# Antibody Fv variants against a Cytophagales glutaredoxin domain-containing protein

The target was a glutaredoxin domain-containing protein from Cytophagales.

Target sequence: MQKLKPLLYGTDWCPKTTGFRNYFQLMGISYEYFNVEKDPDAEQAVKDMNNGKIKFPMVVIGEKKLKNPSIQDLNIALNSYGLLTQEAE

Starting Fv, with heavy (HC) and light (LC) chains each numbered sequentially: VH: QVQLVQSGAEVKKPGASVKVSCKASGYTFIDEYIEWVRQAPRQGLEWMGEIFAFNGTTRLNQKFKDRVTMTRDTSTSTVYMELSSLRSEDTAVYYCARFDDKTDDEYWGQGTLVTVSS VL: DIVMTQTPLSLSVTPGQPASISCRSSQSLLFSDGNVYFYWYLHKPGQPPQLLIYEVSNRASGVPDRFSGSGSGTDFTLKISRVEAEDVGVYYCMQSSKESDTFGGGTKVEIK

A model of the two together, with the target as the first chain:
């Protein structure tokens, strides 16, 4: 059964983007990462979502679009879609 | 309210290492970056890198990446910058700083003078 | 790395007169999200640097409205409409649109 995958938009050099990728990996969350500097379709998608203004990292989970979220807000969204297994950090 | 307090001045010999601390208070430590900037005497500002406090991921100035290590301790809300293989040109005031994207303010530590002399 | 070139290197200004500082980047600072991560700082002797302007034209909290920033692409300007004694120091531009942040070389502002 495939679960909804978070979509993570950012850059390879952004520490918070890398931090979110490491967090998803640590928590066993299957996600997709899009590098907005290397992927013109990803660049356009984030511009379409935000009228050309967004903050990275951006995380899309189902209908929720999280612009540079706190860890707490990220976890609330992950949990609301059943993606968070309860591991202490 | 937001405060960054750095460790005291250091005197080191060439080839040694120095570790400067930056203790944060007044905000949710794990949600934010801390960046490091230095200024050598009679020179401009130089960015050294930044660390994301949640899990310690970094972005480092390539000039320093072989000699600088940035870490944090979430239990004490403290960030560390360690510079190894010190040279006389590393004599500088080292600052930590944090940009608050909610208030659009930037908060700076008081600075730490590191003197490298033989 | 992006080179940030400031002009002039120094200014000597009569109090109450305007000042203008230019910063030119070696590449466009337009980022993939449509923003330009370009900043102005003031560094006064004996104090930490102070953010004046973030994202080209936005004044940081507590910064007087006599400071204004403008620009696009590679050319950016800081204007001080009426220089006051407290504005003395070294002004730096900085960019954060690329993998490494870089500062300009600085512009020293003095009172005549």
């Amino acid at each position: 059964m495939q679960k909804l995958k978070p979509l993570l938009y950012g850059t390879d050099w952004c520490p918070k983007t890398t931090g979110f990728r490491n967090y998803f990996q640590l928590m066993g969350i299957s996600y997709e990462y899009f590098n907005v500097e290397k992927d013109p379709d990803a660049e356009q998608a984030v511009k379409d979502m935000n009228n050309g203004k967004i903050k990275f990292p951006m995380v899309v989970i189902g209908e929720k679009k999280l612009k540079n979220p706190s860890i707490q807000d990220l976890n609330i969204a992950l949990n609301s879609y059943g993606l968070l297994t309860q591991e202490a950090e | 309210q937001v405060q960054l307090v750095q460790s005291g001045a250091e005197v080191k010999k060439p080839g040694a290492s120095v570790k400067v601390s930056c203790k944060a208070s007044g905000y949710t430590f794990i949600d934010e970056y801390i960046e490091w900037v230095r200024q050598a005497p009679r020179q401009g500002l130089e960015w050294m890198g930044e660390i994301f406090a949640f899990n310690g991921t970094t972005r480092l100035n390539q000039k320093f990446k072989d000699r600088v290590t940035m870490t944090r301790d979430t239990s004490t809300s403290t960030v560390y910058m360690e510079l190894s293989s010190l040279r006389s040109e590393d004599t500088a005031v080292y600052y930590c700083a944090r940009f608050d994207d909610k208030t659009d303010d930037e908060y700076w530590g008081q600075g730490t003078l590191v003197t490298v002399s033989s | 790395d992006i080179v940030m070139t400031q002009t002039p290197l120094s200014l000597s200004v009569t109090p109450g007169q305007p000042a203008s500082i230019s910063c030119r980047s070696s590449q466009s600072l337009l980022f993939s999200d449509g923003n330009v991560y370009f900043y102005w700082y003031l560094h006064k002797p004996g104090q930490p640097p102070q953010l004046l302007i973030y994202e080209v034209s936005n004044r940081a909290s507590g910064v007087p409205d006599r400071f204004s920033g403008s620009g696009s692409g590679t050319d950016f300007t800081l204007k001080i409409s009426r220089v006051e004694a407290e504005d003395v120091g070294v002004y730096y531009c900085m960019q954060s649109s690329k993998e490494s942040d870089t500062f300009g070389g600085g512009t020293k502002v003095e009172i005549k």

All structures and binding outcomes were computed, not measured.

## Candidate 1

LC K98L replaced a CDR-L3 lysine that grazed target W13. The predictions marked it as a heavy loss for binding, and the starting design remained the current lead. The leucine also grazed W13, but contacts disappeared elsewhere, including the hydrogen bond from HC T57 to the target P15 backbone. The lysine's charge may have mattered more than its slight contact suggested.

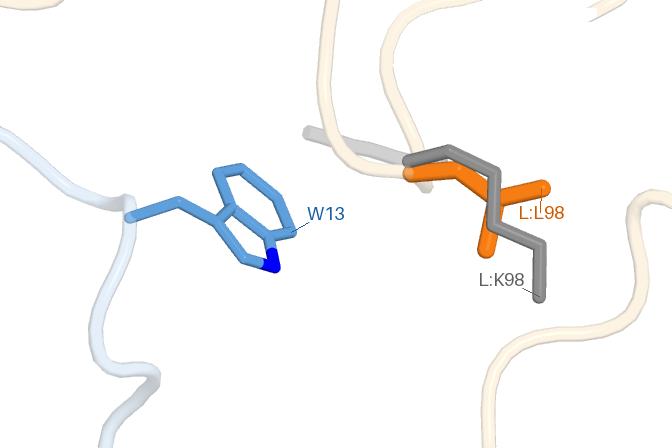
LC K98L beside target W13, with the old side chain gray, the new one orange and the target blue. Only one of the repeated predictions is pictured each time, with dashes for its possible hydrogen bonds; the description keeps to bonds found in a majority of the models.

## Candidate 2

HC F52Y/F54D altered two CDR-H2 rings, the first lying against target P15, K16, G19 and F20, the second against Y23 and I71. Under these substitutions, predicted binding was much worse. No reliable complex emerged. Either the added hydroxyl or the carboxylate could have been costly on this largely nonpolar surface.

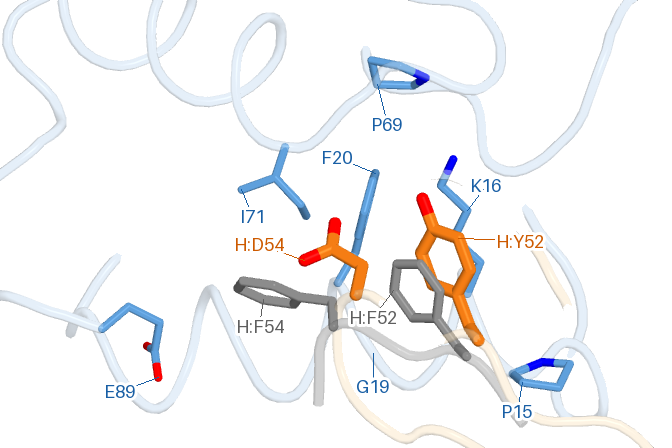
HC F52Y/F54D laid onto the earlier pose, near target P15, K16, G19, F20 and I71.

## Candidate 3

LC N35D placed a charge in CDR-L1, where the asparagine had brushed target K53 and I54. The candidate was expected to fall short of the current lead in binding. The aspartate hydrogen-bonded to the I54 backbone, while LC S32 lost contact with target V36. The new bond may not have repaid the cost of partly desolvating a carboxylate.

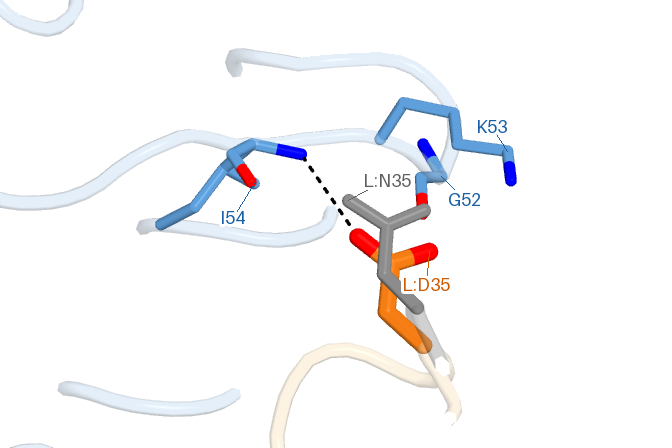
LC N35D with target G52, K53 and I54.

## Candidate 4

HC D31T/T58I changed a CDR-H1 aspartate that touched target S70 and hydrogen-bonded to the I71 backbone, plus a CDR-H2 threonine that skimmed target P15. Modelling rated the pair a major setback for binding. The Fv could not be placed with confidence, so no contacts were available to apportion the loss.

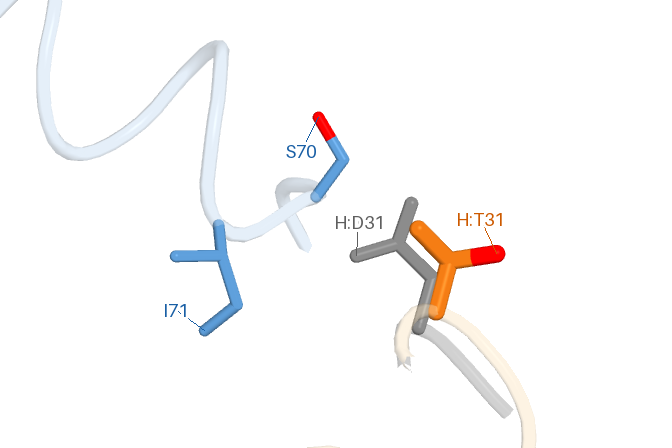
HC D31T laid onto the earlier pose, beside target S70 and I71.

## Candidate 5

HC D31R/N55T reversed the charge beside target S70 and I71 and replaced a CDR-H2 asparagine bonded to the target G19 backbone. With both changes, computed binding was far weaker. The binding mode was unresolved. Arginine may have been too bulky, or threonine too short to keep the hydrogen bond.

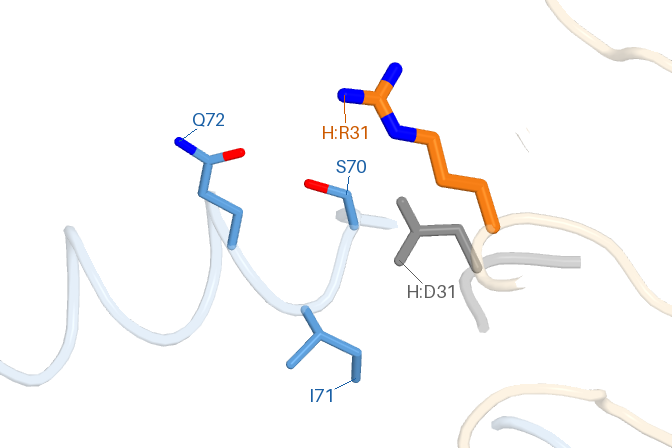
HC D31R laid onto the earlier pose, near target S70, I71 and Q72.

## Candidate 6

HC F52D removed the ring covering target P15, K16, G19 and F20. Given this substitution, binding was expected to fall far below that of the current lead. No dependable pose was found. Glycine leaves room on a helix face for a flat ring, and a small, charged aspartate probably could not cover that surface.

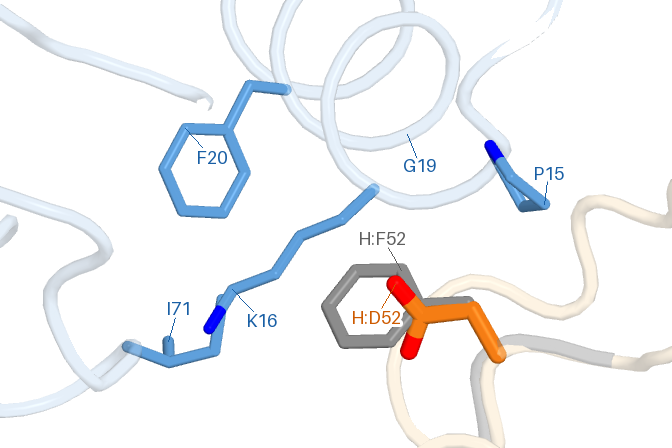
HC F52D laid onto the earlier pose, with target P15, K16, G19, F20 and I71.

## Candidate 7

HC G56A/LC Y37F changed a CDR-H2 glycine with no persistent target contact and a CDR-L1 tyrosine that grazed target I54. The pair was a predicted win for binding and became the current lead.

The alanine stayed out of contact, whereas the phenylalanine settled against target F56. LC S32 and LC D33 gained hydrogen bonds to target E43, although LC F31 left target F56 and HC Y33 left target P15 and K16. Removing the hydroxyl plausibly suited the hydrophobic I54 and F56 patch, but neither substitution was tested alone.

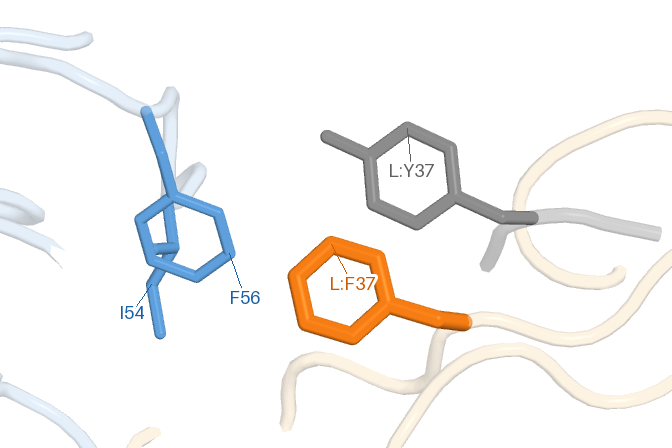
LC Y37F with target I54 and F56.

## Candidate 8

HC K102E reversed the charge of a CDR-H3 residue that made no stable target contact. Under this substitution, predicted binding was better, and the candidate became the current lead. The glutamate made no stable contact either, but LC F31 regained target F56, LC S32 pressed against target E43, and LC N35 bonded to the target I54 backbone. Longer-range attraction to the site's lysines was a possible cause.

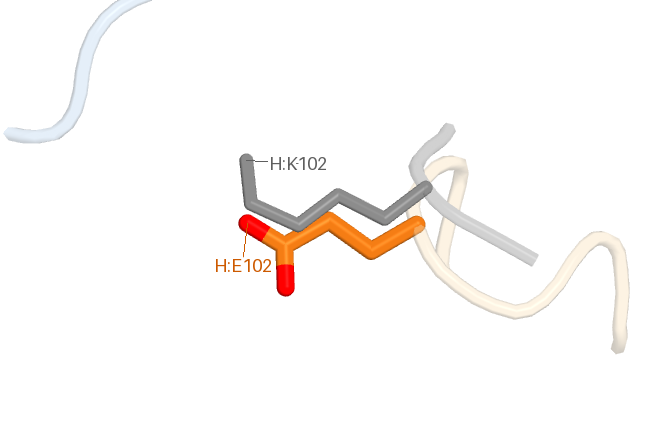
HC K102E, with no target residue close enough to be drawn.

## Candidate 9

HC D31S/LC G34D replaced the aspartate contacting target K16, S70 and I71, and a CDR-L1 glycine without a lasting contact. The candidate was expected to trail the current lead in binding by a wide margin. Serine kept those contacts and added a hydrogen bond to target Q72. LC D34 brushed target K53, and the LC D33 backbone lost its bond to target K47. Losing either the glycine's flexibility or the heavy-chain charge could have been responsible.

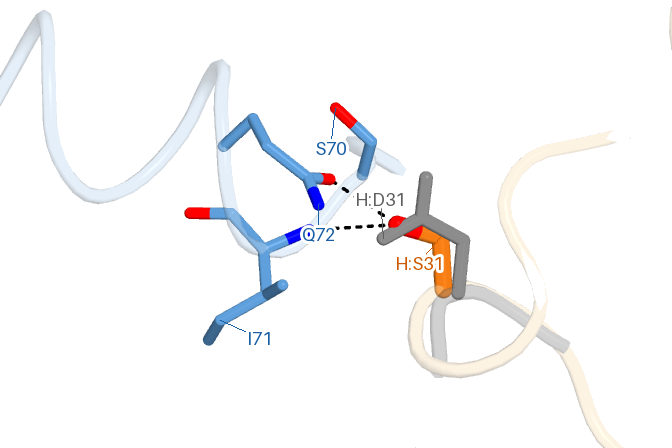
HC D31S with target S70, I71 and Q72.

## Candidate 10

HC D31L/LC K98M put hydrophobic side chains in place of the aspartate at target K16, S70 and I71 and the lysine near target W13. The calculations classed this as a severe loss for binding. They gave no trustworthy pose. The result echoed LC K98L, although the two substitutions could not be separated.

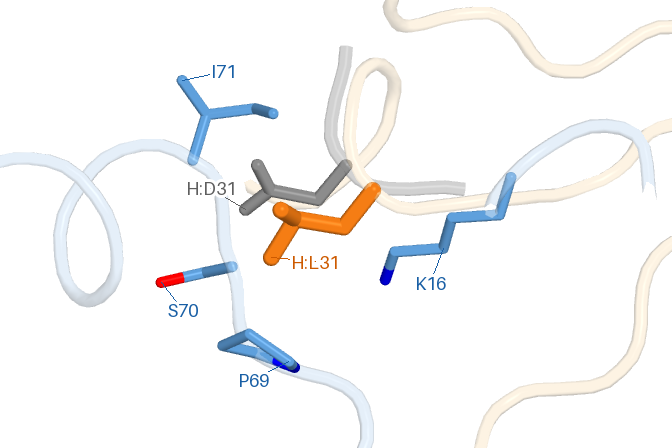
HC D31L laid onto the earlier pose, near target K16, P69, S70 and I71.

## Candidate 11

LC S97H/K98T changed adjacent CDR-L3 residues, both in marginal contact with target W13. With this pair, modelled binding was worse. Histidine hydrogen-bonded to target E37, threonine still grazed W13, and LC D33 formed a salt bridge with target K47. However, LC F31 lost target T11 and F56, suggesting that the polar gains did not offset the lost packing or the missing lysine.

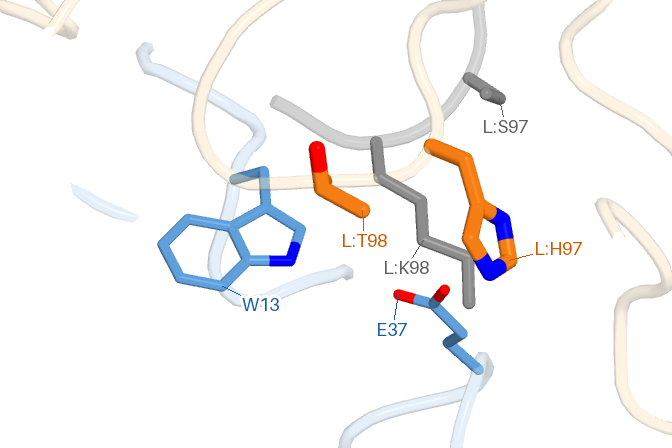
LC S97H/K98T with target W13 and E37.

## Candidate 12

HC R59K/LC D33G replaced a CDR-H2 arginine resting on target W13 and P15, and a CDR-L1 aspartate whose backbone bonded to target K47. Given these changes, expected binding fell far short of the current lead's. Lysine kept both contacts, but glycine only skimmed target E43 and K47. The pose shifted, LC F31 lost target I54 and F56, and HC T57 lost its bond to target P15. A loosened CDR-L1 was one possible explanation, though the lysine could have contributed.

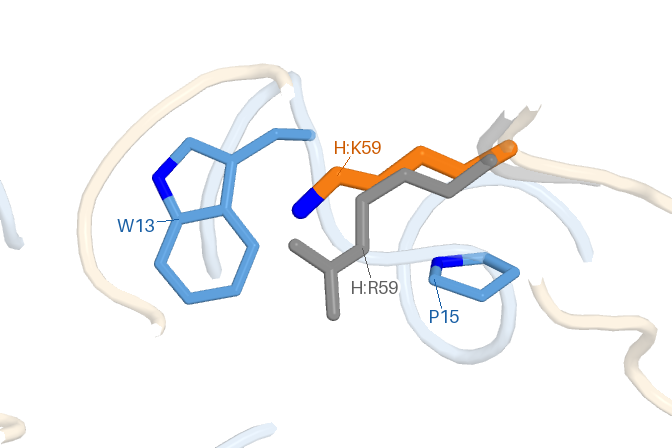
HC R59K with target W13 and P15.

## Candidate 13

LC N35T replaced an asparagine that by then lay against target K53 and I54 and bonded to the I54 backbone. It was predicted to be neutral for binding, and the current lead was retained. Threonine kept only the I54 packing, while other CDR-L1 residues both gained and lost contacts. The asparagine's hydrogen bond therefore appeared dispensable.

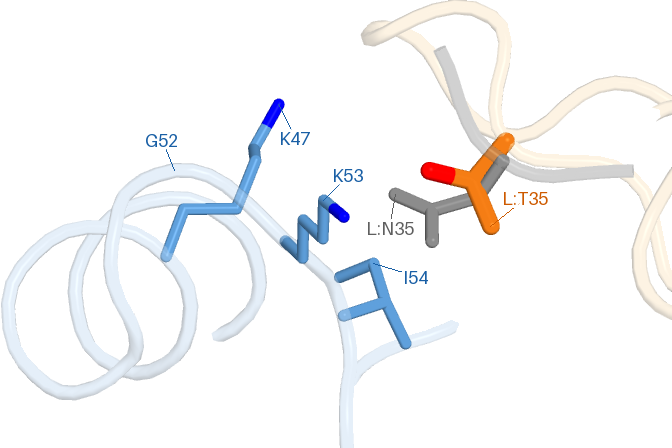
LC N35T with target K47, G52, K53 and I54.

## Candidate 14

HC I30L/LC K98Q altered a CDR-H1 isoleucine against target I71 and the lysine bordering target W13. Under these substitutions, computed binding dropped sharply. No reliable arrangement was obtained. Loss of the lysine fitted the earlier results, although altered branching beside I71 may also have mattered.

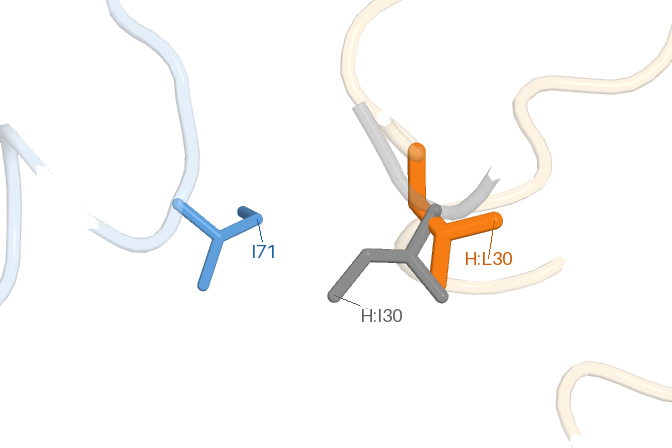
HC I30L laid onto the earlier pose, beside target I71.

## Candidate 15

HC N55R/D101G removed the asparagine bonded to target G19 and a CDR-H3 aspartate that formed a salt bridge with target K55 and a hydrogen bond with N68. The candidate was expected to bind far less well than the current lead. Its pose was uncertain. Crowding of the target helix by arginine and loss of the aspartate's polar contacts were both plausible causes.

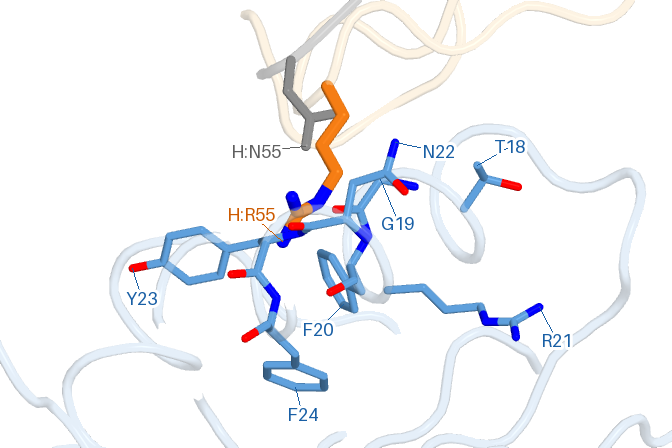
HC N55R laid onto the earlier pose, with target residues T18 through F24.

## Candidate 16

HC Y33L/LC D101A changed a CDR-H1 tyrosine and a CDR-L3 aspartate, neither of which consistently touched the target in the current lead. The predictions counted the pair as a gain for binding, and both were carried forward.

Leucine packed against target P15, while alanine made no steady contact. LC S32 gained hydrogen bonds to target E43 and K47, although some contacts were lost, including that of HC D31 with target K16. An aliphatic side chain may have fitted the proline better, but an indirect effect of the alanine could not be excluded.

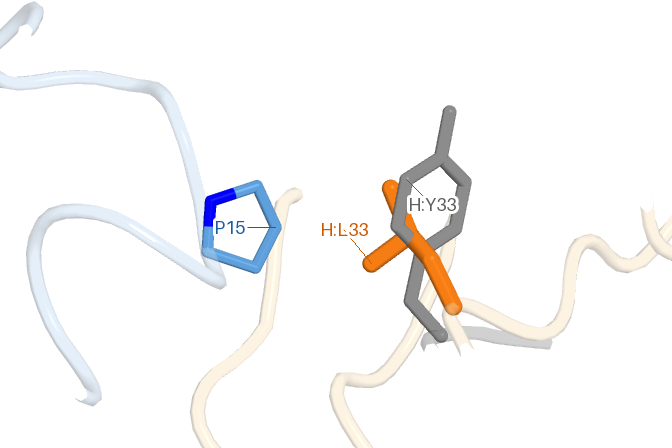
HC Y33L with target P15.

## Final design and target preferences

Candidate 16 was the best overall, combining HC Y33L/G56A/K102E with LC Y37F/D101A. Its predicted binding was far better than that of the starting design, and its interface was modelled with confidence.

Final sequence: VH: QVQLVQSGAEVKKPGASVKVSCKASGYTFIDELIEWVRQAPRQGLEWMGEIFAFNATTRLNQKFKDRVTMTRDTSTSTVYMELSSLRSEDTAVYYCARFDDETDDEYWGQGTLVTVSS VL: DIVMTQTPLSLSVTPGQPASISCRSSQSLLFSDGNVFFYWYLHKPGQPPQLLIYEVSNRASGVPDRFSGSGSGTDFTLKISRVEAEDVGVYYCMQSSKESATFGGGTKVEIK

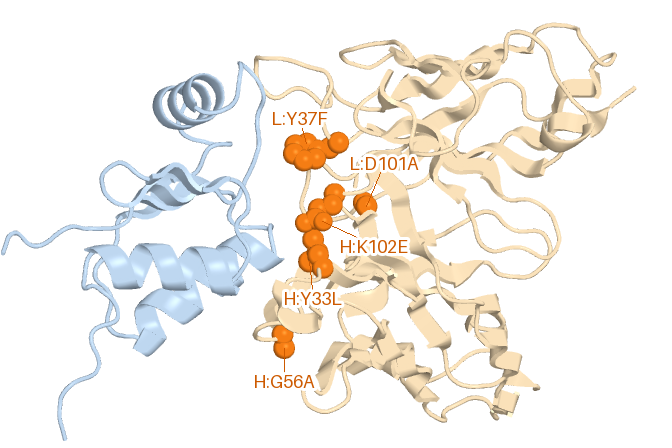
The final complex, with the target pale blue, the binder pale orange and side chains differing from the start as orange spheres.

The predictions favored nonpolar cover for two target surfaces. On the helical face, aromatic HC F52 and HC F54 covered target P15, K16, G19, F20, Y23 and I71, flanked by aliphatic HC L33 and HC I30. On the loop side, LC F31 and LC F37 met target I54 and F56.

The favored design surrounded these rings with polar side chains. HC D31, HC N55 and HC T57 bonded to the target backbone at I71, G19 and P15, respectively. HC D101 bonded to target N68, HC R59 lay against target W13, and LC S32 bonded to target E43 and K47. LC K98 formed a salt bridge with target E37, a possible reason why every candidate lacking it fared worse.

The predictions most directly disfavored aspartate in place of HC F52 or LC N35, and leucine in place of LC K98. They also argued for retaining HC D31, HC N55, LC D33 and LC G34, though only from paired substitutions. An extra hydrogen bond was not in itself a sign of better predicted binding.